# A helical minibinder for a TetR family regulator from Microlunatus endophyticus

A methionine lay at the centre of the binding site on this target, a TetR family transcriptional regulator from Microlunatus endophyticus. Around it, the target's helices offered a hydrophobic patch with polar and acidic residues along its edges. The starting binder had 64 residues, forming two helices and an aspartate-rich tail.

Target sequence: MEQARREQITDAAVQVLSRDGFSGTSLASIATQIGVSKGVIGYHFGSKSEVLEEVVRRILDNATAFMTAQMGHATSYTDALRTYITTNIAYLDQNRDEALALVEVLVNARTAPEAGAVFAASHQDALTSLEQLLGQGQQAGEFAEFSPRTVAVIIRASIDTVTNRLQTEPDLDVAGFGEELITLVTRMIKS

Starting binder: MIKKIKKRLEKKYDKLKEKVKKAEGGGASEEELRALRVLLAIYQFILNIISSAASDDDDDDDDD

Predicted complex (target, then binder):
Amino acid sequence: MEQARREQITDAAVQVLSRDGFSGTSLASIATQIGVSKGVIGYHFGSKSEVLEEVVRRILDNATAFMTAQMGHATSYTDALRTYITTNIAYLDQNRDEALALVEVLVNARTAPEAGAVFAASHQDALTSLEQLLGQGQQAGEFAEFSPRTVAVIIRASIDTVTNRLQTEPDLDVAGFGEELITLVTRMIKS
Amino acid sequence: MIKKIKKRLEKKYDKLKEKVKKAEGGGASEEELRALRVLLAIYQFILNIISSAASDDDDDDDDD
Repeated sequence: MEQARREQITDAAVQVLSRDGFSGTSLASIATQIGVSKGVIGYHFGSKSEVLEEVVRRILDNATAFMTAQMGHATSYTDALRTYITTNIAYLDQNRDEALALVEVLVNARTAPEAGAVFAASHQDALTSLEQLLGQGQQAGEFAEFSPRTVAVIIRASIDTVTNRLQTEPDLDVAGFGEELITLVTRMIKS
Repeated sequence: MIKKIKKRLEKKYDKLKEKVKKAEGGGASEEELRALRVLLAIYQFILNIISSAASDDDDDDDDD
């Protein structure tokens, strides 16, 4: 009951953020979205900032779960990287409301520093994990010599730009961008 | 949901580590061993990402 209500409120916040932006999002507008009183929101979350933190955490968890469902099928380090890129891009393409909500929170992170911190920690761990995977592929003789850190940054930044581009390019060919990214990354790492 | 995924993957990761050790001890082809090592690396990769996403404050609810 309580967890289901928190999820409902978080879903509503995603919708309000994606539709009305950061400045159009309040505990009152979230409450209106799902037909409850502002007091119901207040029972579960102490502030807008706490709701926004949960929005970021939920989006990251959902994207990670989607990726996890696919990664177990990879049979090479190259397949693992392709699957990582494919699933991260596909998640954003299939969940544009979450992508738009995420960018609204991050652009306004000064007023939601805990939400910004959640994203920053996850982002740093993704970079470290990518760096490790790239290095392992090099040690196995599958990948060429390059800076694993530099390539990890390139991959992560290229995925991250999709959320920013969706704000101004609603017709962005997200899948096409992902295919080109995979092609370019594959050339970059080829031994 | 992500905490349950993490616990399930940790168990699978532990089992996979033992499978890799057995394969290194003999009886596995070089190709089988390579595939197992890739899978092990993938589980480690996912667990490292989940560790950050799961936040330490969310981990205090069901310890034994």

All structures and effects here were computed, and none was measured in an assay. Each mutant was made from the working design, the best one up to that point, and compared with it.

At the start, the binder's second helix made most of the contacts. Its Ile42, Phe45 and Ile46 surrounded the target's Met71, and its Ser52 reached the target's Asp125. The first helix rested against the target's Asp61, Thr64 and Ala65.

## Along the binder's second helix

The first mutant combined Ile42→Met with Ala53→Ser, and the predicted effect was strongly negative. Ile42 had nestled against the target's Met71, Ala74 and Ala80, while Ala53 only grazed its Arg57 and Asp61. The mutant could not be placed reliably on the target. A compact, branched side chain may have suited the spot between the alanines better than methionine, but the two mutations were not separated.

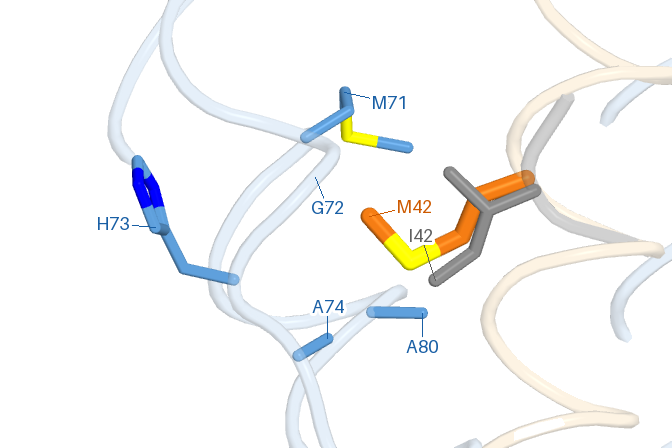
Ile42→Met near the target's Met71, Ala74 and Ala80, with the old side chain in gray, the new one in orange and target residues in blue. Dashes in these pictures mark polar contacts in a single prediction; the text goes by what most predictions agree on, which may be fewer bonds.

Ser52→Ile had a negative predicted effect. The serine had hydrogen-bonded to the target's Asp125 and to the backbone of its Ser122. Isoleucine lay against both residues, and Ala121 as well, but made no hydrogen bonds. Extra nonpolar contact was apparently poor compensation for a lost hydroxyl beside a carboxylate.

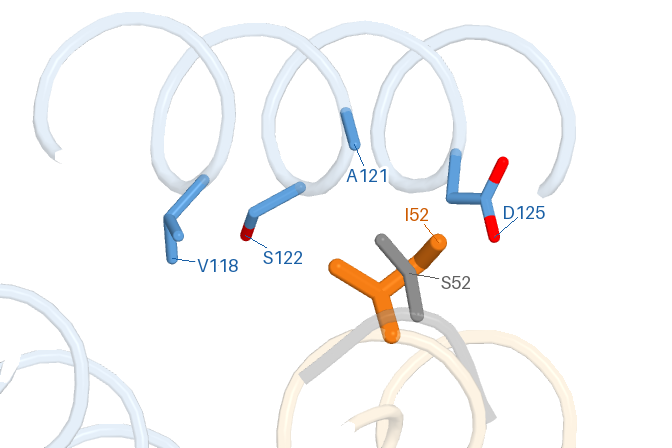
Ser52→Ile beside the target's Ala121, Ser122 and Asp125.

For Ala53→Arg, the predicted effect was strongly positive. Where alanine had hardly reached the target, arginine formed a salt bridge with Asp61, hydrogen-bonded to Thr64 and the backbone of Leu60, and leaned on Leu60. The binder's Met1 also gained contact with the target's Asp61 and Ala65. A long side chain with a positive, hydrogen-donating tip seemed well matched to this acidic edge. The mutant became the working design.

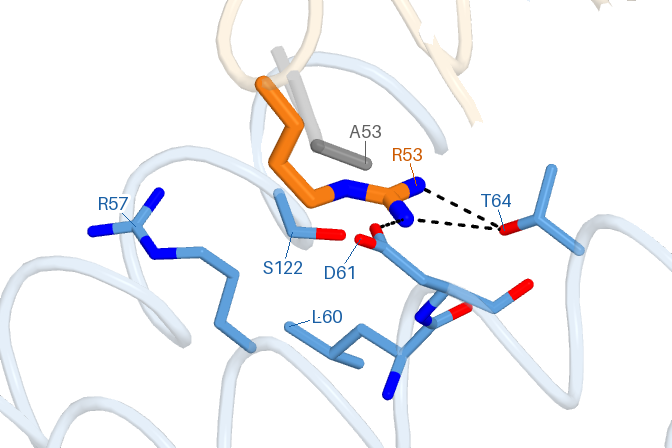
Ala53→Arg among the target's Arg57, Leu60, Asp61 and Thr64.

## The Met71 patch and its rim

Phe45→Arg produced a strongly negative predicted effect. The phenyl ring had sat among the target's Met71, Tyr84, Ser129, Leu130 and Leu133, and with arginine there was no dependable model of the complex. Burying a charge in this largely nonpolar pocket was probably too costly.

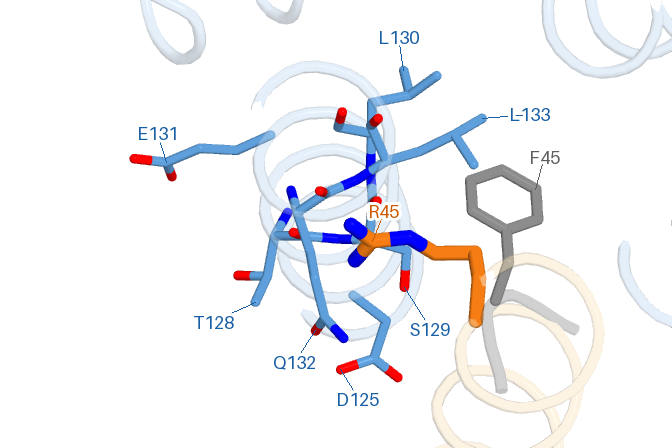
Phe45→Arg, laid onto the working design's pose, near the target's Ser129, Leu130, Gln132 and Leu133.

With Phe45→Val, the predicted effect was strongly negative. Valine lost all of the ring's partners and touched only the target's Gln132. The binder shifted: its Leu39 and Ile42 picked up contacts in the target's Thr75 to Tyr77 stretch, while Met1 left Asp61 and Ile5 left Ala65. Being hydrophobic was evidently not enough, and valine was probably too short to fill the pocket.

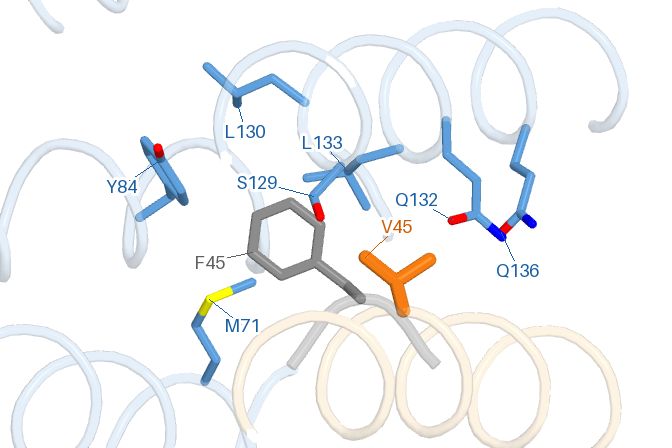
Phe45→Val with the target's Met71, Tyr84, Leu130, Gln132 and Leu133.

Leu9→His and Val38→Trp together gave a strongly negative predicted effect. Leu9 had only brushed the target's Thr68, whereas Val38 had rested on its Thr75, Ser76 and Tyr77. No trustworthy binding arrangement emerged for the mutant. The bulky indole may have crowded that rim, although the histidine could also have contributed.

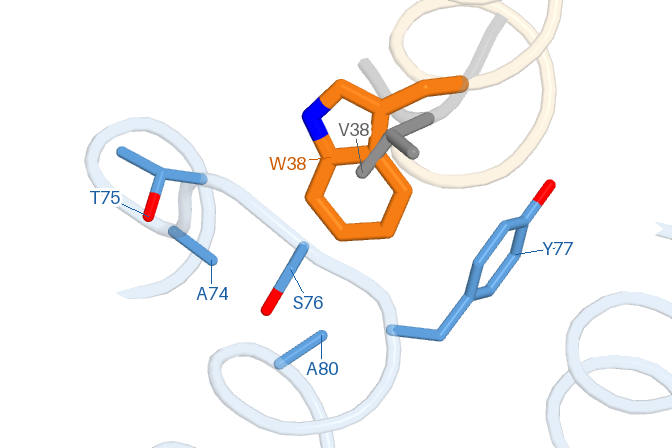
Val38→Trp next to the target's Thr75, Ser76 and Tyr77.

## The polar edges and the binder's ends

The predicted effect of Arg53→Val was negative. Valine kept nonpolar contact with the target's Leu60 and Thr64, but the hydrogen bonds and the salt bridge to Asp61 disappeared. The binder's Met1 also let go of Asp61 and Ala65. New contacts from its Ile2, Ile5 and Ile49 did not make up the difference, suggesting that arginine's polar tip mattered beyond simply occupying space.

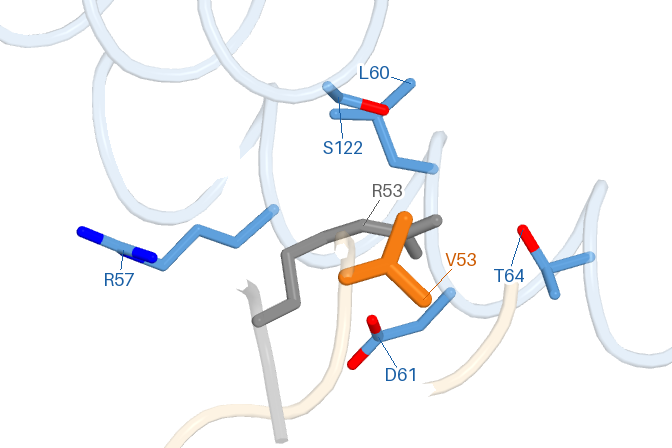
Arg53→Val near the target's Leu60, Asp61 and Thr64.

Asp57→Ser, in the binder's tail, had a neutral predicted effect. Neither side chain kept up any contact with the target, which probably explained why removing the charge made little difference. The working design kept its aspartate.

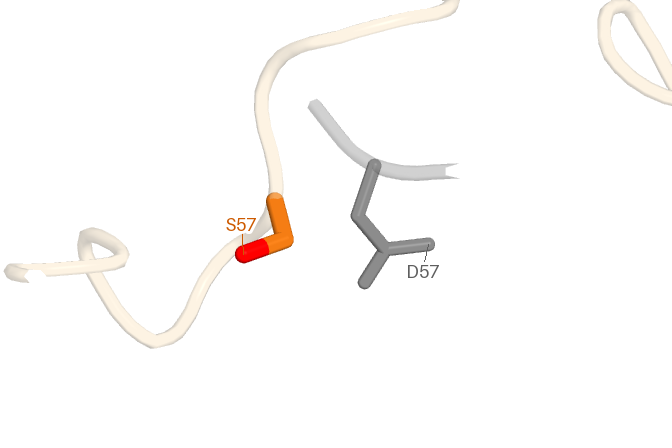
Asp57→Ser, with the old binder laid onto the new pose and no target residue close enough to draw.

The next mutant paired Met1→His with Arg53→Tyr, for a strongly negative predicted effect. Met1 had lain against the target's Asp61, Asn62 and Ala65, and histidine found no lasting partner. Tyrosine preserved hydrogen bonds to the target's Thr64 and Leu60 backbone, added one from its own backbone to Arg57, and touched Leu60, Asp61 and Ser122. However, it could not form the salt bridge. The loss of that charge pair, of the methionine contacts, or of both may have been responsible.

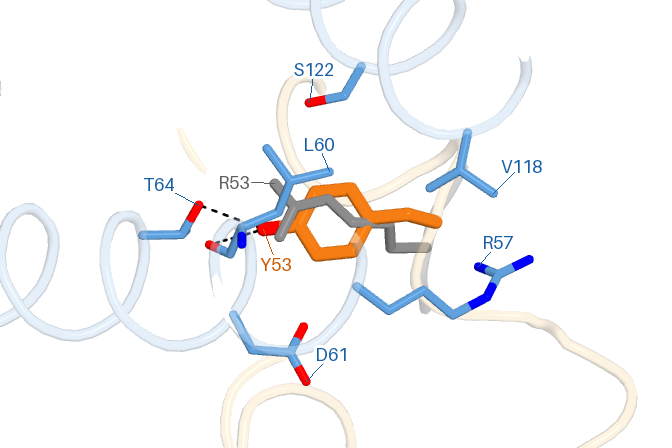
Arg53→Tyr among the target's Arg57, Leu60, Asp61, Thr64 and Ser122.

Combining Asn48→Ser and Ile50→Gly had a negative predicted effect. Asn48 had hydrogen-bonded to the target's Gln132, and the shorter serine bonded to Ser129 instead. Glycine gave up Ile50's contact with the target's Thr64 and scarcely reached Asp125. The binder's Gln44 gained a hydrogen bond to the target's Gln136, but Met1 and Ile5 lost contacts around Asp61 and Ala65. Glycine removes packing and tends to weaken helices, making it a plausible cause, though it was not tested alone.

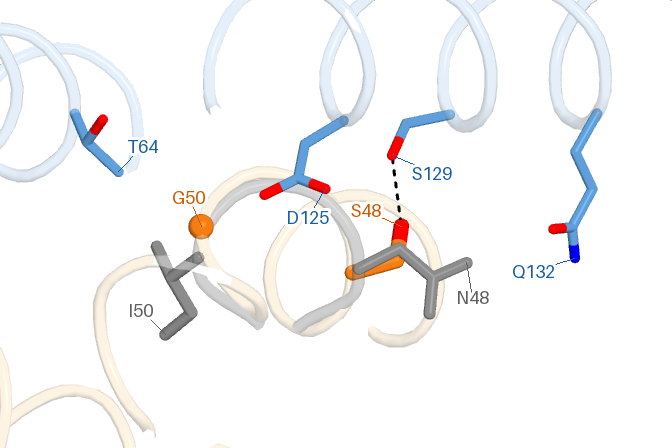
Asn48→Ser and Ile50→Gly with the target's Thr64, Asp125, Ser129 and Gln132.

## From Tyr77 to Ser129

Arg34→Ile with Ala41→Leu came out strongly negative in its predicted effect. Arg34 had no persistent target partner in the working design at that stage, and Ala41 sat against the target's Tyr77. The mutant yielded no convincing complex. Leucine may have been too large for the gap beside the tyrosine, but a cost from replacing the arginine could not be excluded.

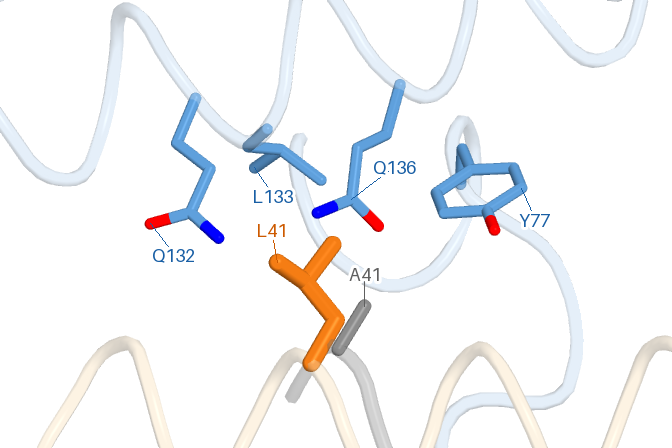
Ala41→Leu beside the target's Tyr77, Gln132, Leu133 and Gln136.

For Phe45→Tyr, the predicted effect was strongly negative. The ring still met the target's Met71, Tyr84, Ser129 and Leu133, but lost Leu130, and its hydroxyl found no hydrogen bond on the target. The binder moved, gaining contacts through Ile50 and Arg53 while losing some from Met1 and Ile2. Together with the arginine and valine mutants, this suggested a pocket selective for both the size and the nonpolar character of phenylalanine.

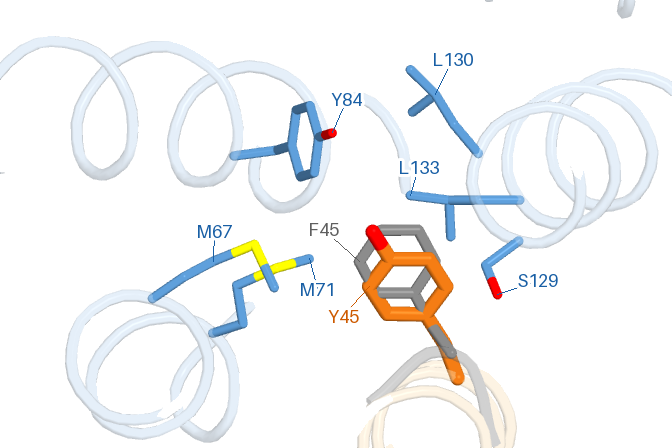
Phe45→Tyr among the target's Met67, Met71, Tyr84, Ser129, Leu130 and Leu133.

Ile46→Met and Ile49→Met together had a positive predicted effect. Met46 kept the isoleucine's contacts with the target's Thr68 and Met71. Met49 retained Met67 and Ser129, extended to Tyr84 and Ala126, and made a backbone hydrogen bond to Ser129. Elsewhere, the binder's Val38 lost touch with the target's Thr75. The longer, flexible side chains probably filled the groove more completely. Although the new contacts appeared at position 49, the gain could be assigned only to the pair, and both were carried into the working design.

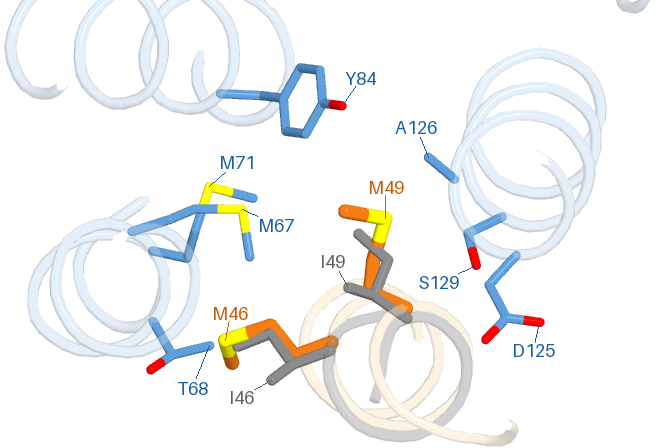
Ile46→Met and Ile49→Met against the target's Met67, Thr68, Met71, Tyr84, Ala126 and Ser129.

## The binder's acidic tail

Asp56→Ile left the prediction essentially unchanged. Neither residue engaged the target consistently, so the new hydrophobic side chain apparently had nothing to bury itself against. The mutation was not kept.

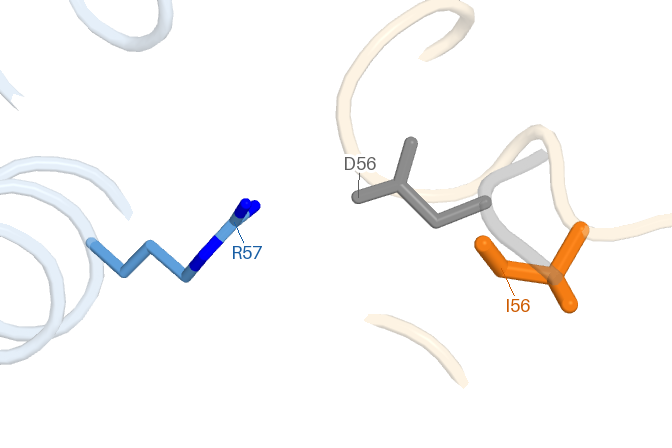
Asp56→Ile near the target's Arg57.

The predicted effect of Ser55→Arg was neutral. Like the serine, the arginine formed no stable contact with the target. In contrast to position 53, its charge seemed to have no acidic partner suitably placed, and the working design stayed as it was.

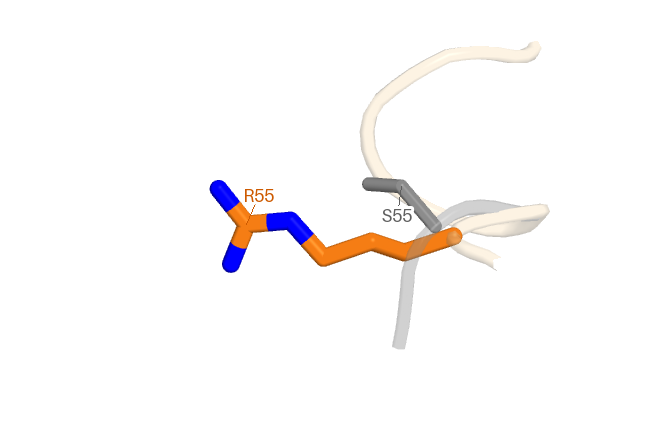
Ser55→Arg, with no target residue close enough to draw.

## The interface as a whole

The best design carried Ile46→Met, Ile49→Met and Ala53→Arg. It was predicted to be far better than the start, with a confidently modelled interface. In that model, the binder's Arg34 also formed a salt bridge with the target's Glu142.

Final binder: MIKKIKKRLEKKYDKLKEKVKKAEGGGASEEELRALRVLLAIYQFMLNMISSRASDDDDDDDDD

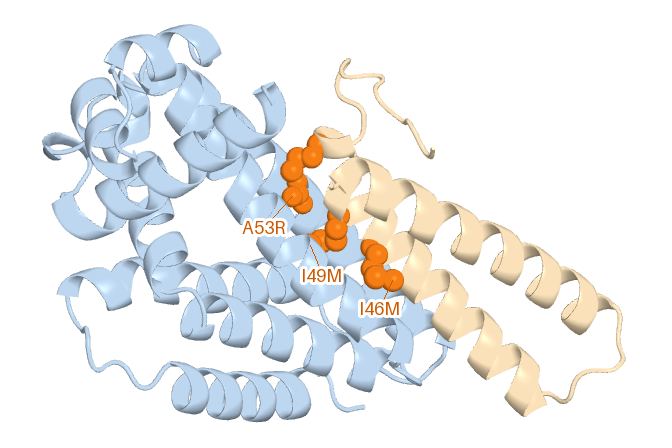
The final complex, with the target in pale blue, the binder in pale orange and the side chains that differ from the start as orange spheres.

The predictions favored a nonpolar core on the binder's second helix. Phe45 filled the pocket formed by the target's Met71, Tyr84, Leu130 and Leu133, and a smaller, charged or hydroxyl-bearing replacement fared much worse. Methionines at 46 and 49 were favored as a pair. The compact Val38, Ala41 and Ile42 lined the rim around the target's Tyr77 and Ala80, with Ile50 against Thr64, although the evidence for keeping these came from double mutants.

At the edges, the predictions favored polar side chains matched to the target's aspartates: arginine at 53 for Asp61 and serine at 52 for Asp125. Tail positions 55 to 57 were indifferent to the mutations tried. The changes to avoid were replacing Phe45, putting aliphatic side chains at 52 or 53 and, less certainly, adding bulk at the rim or glycine within the helix.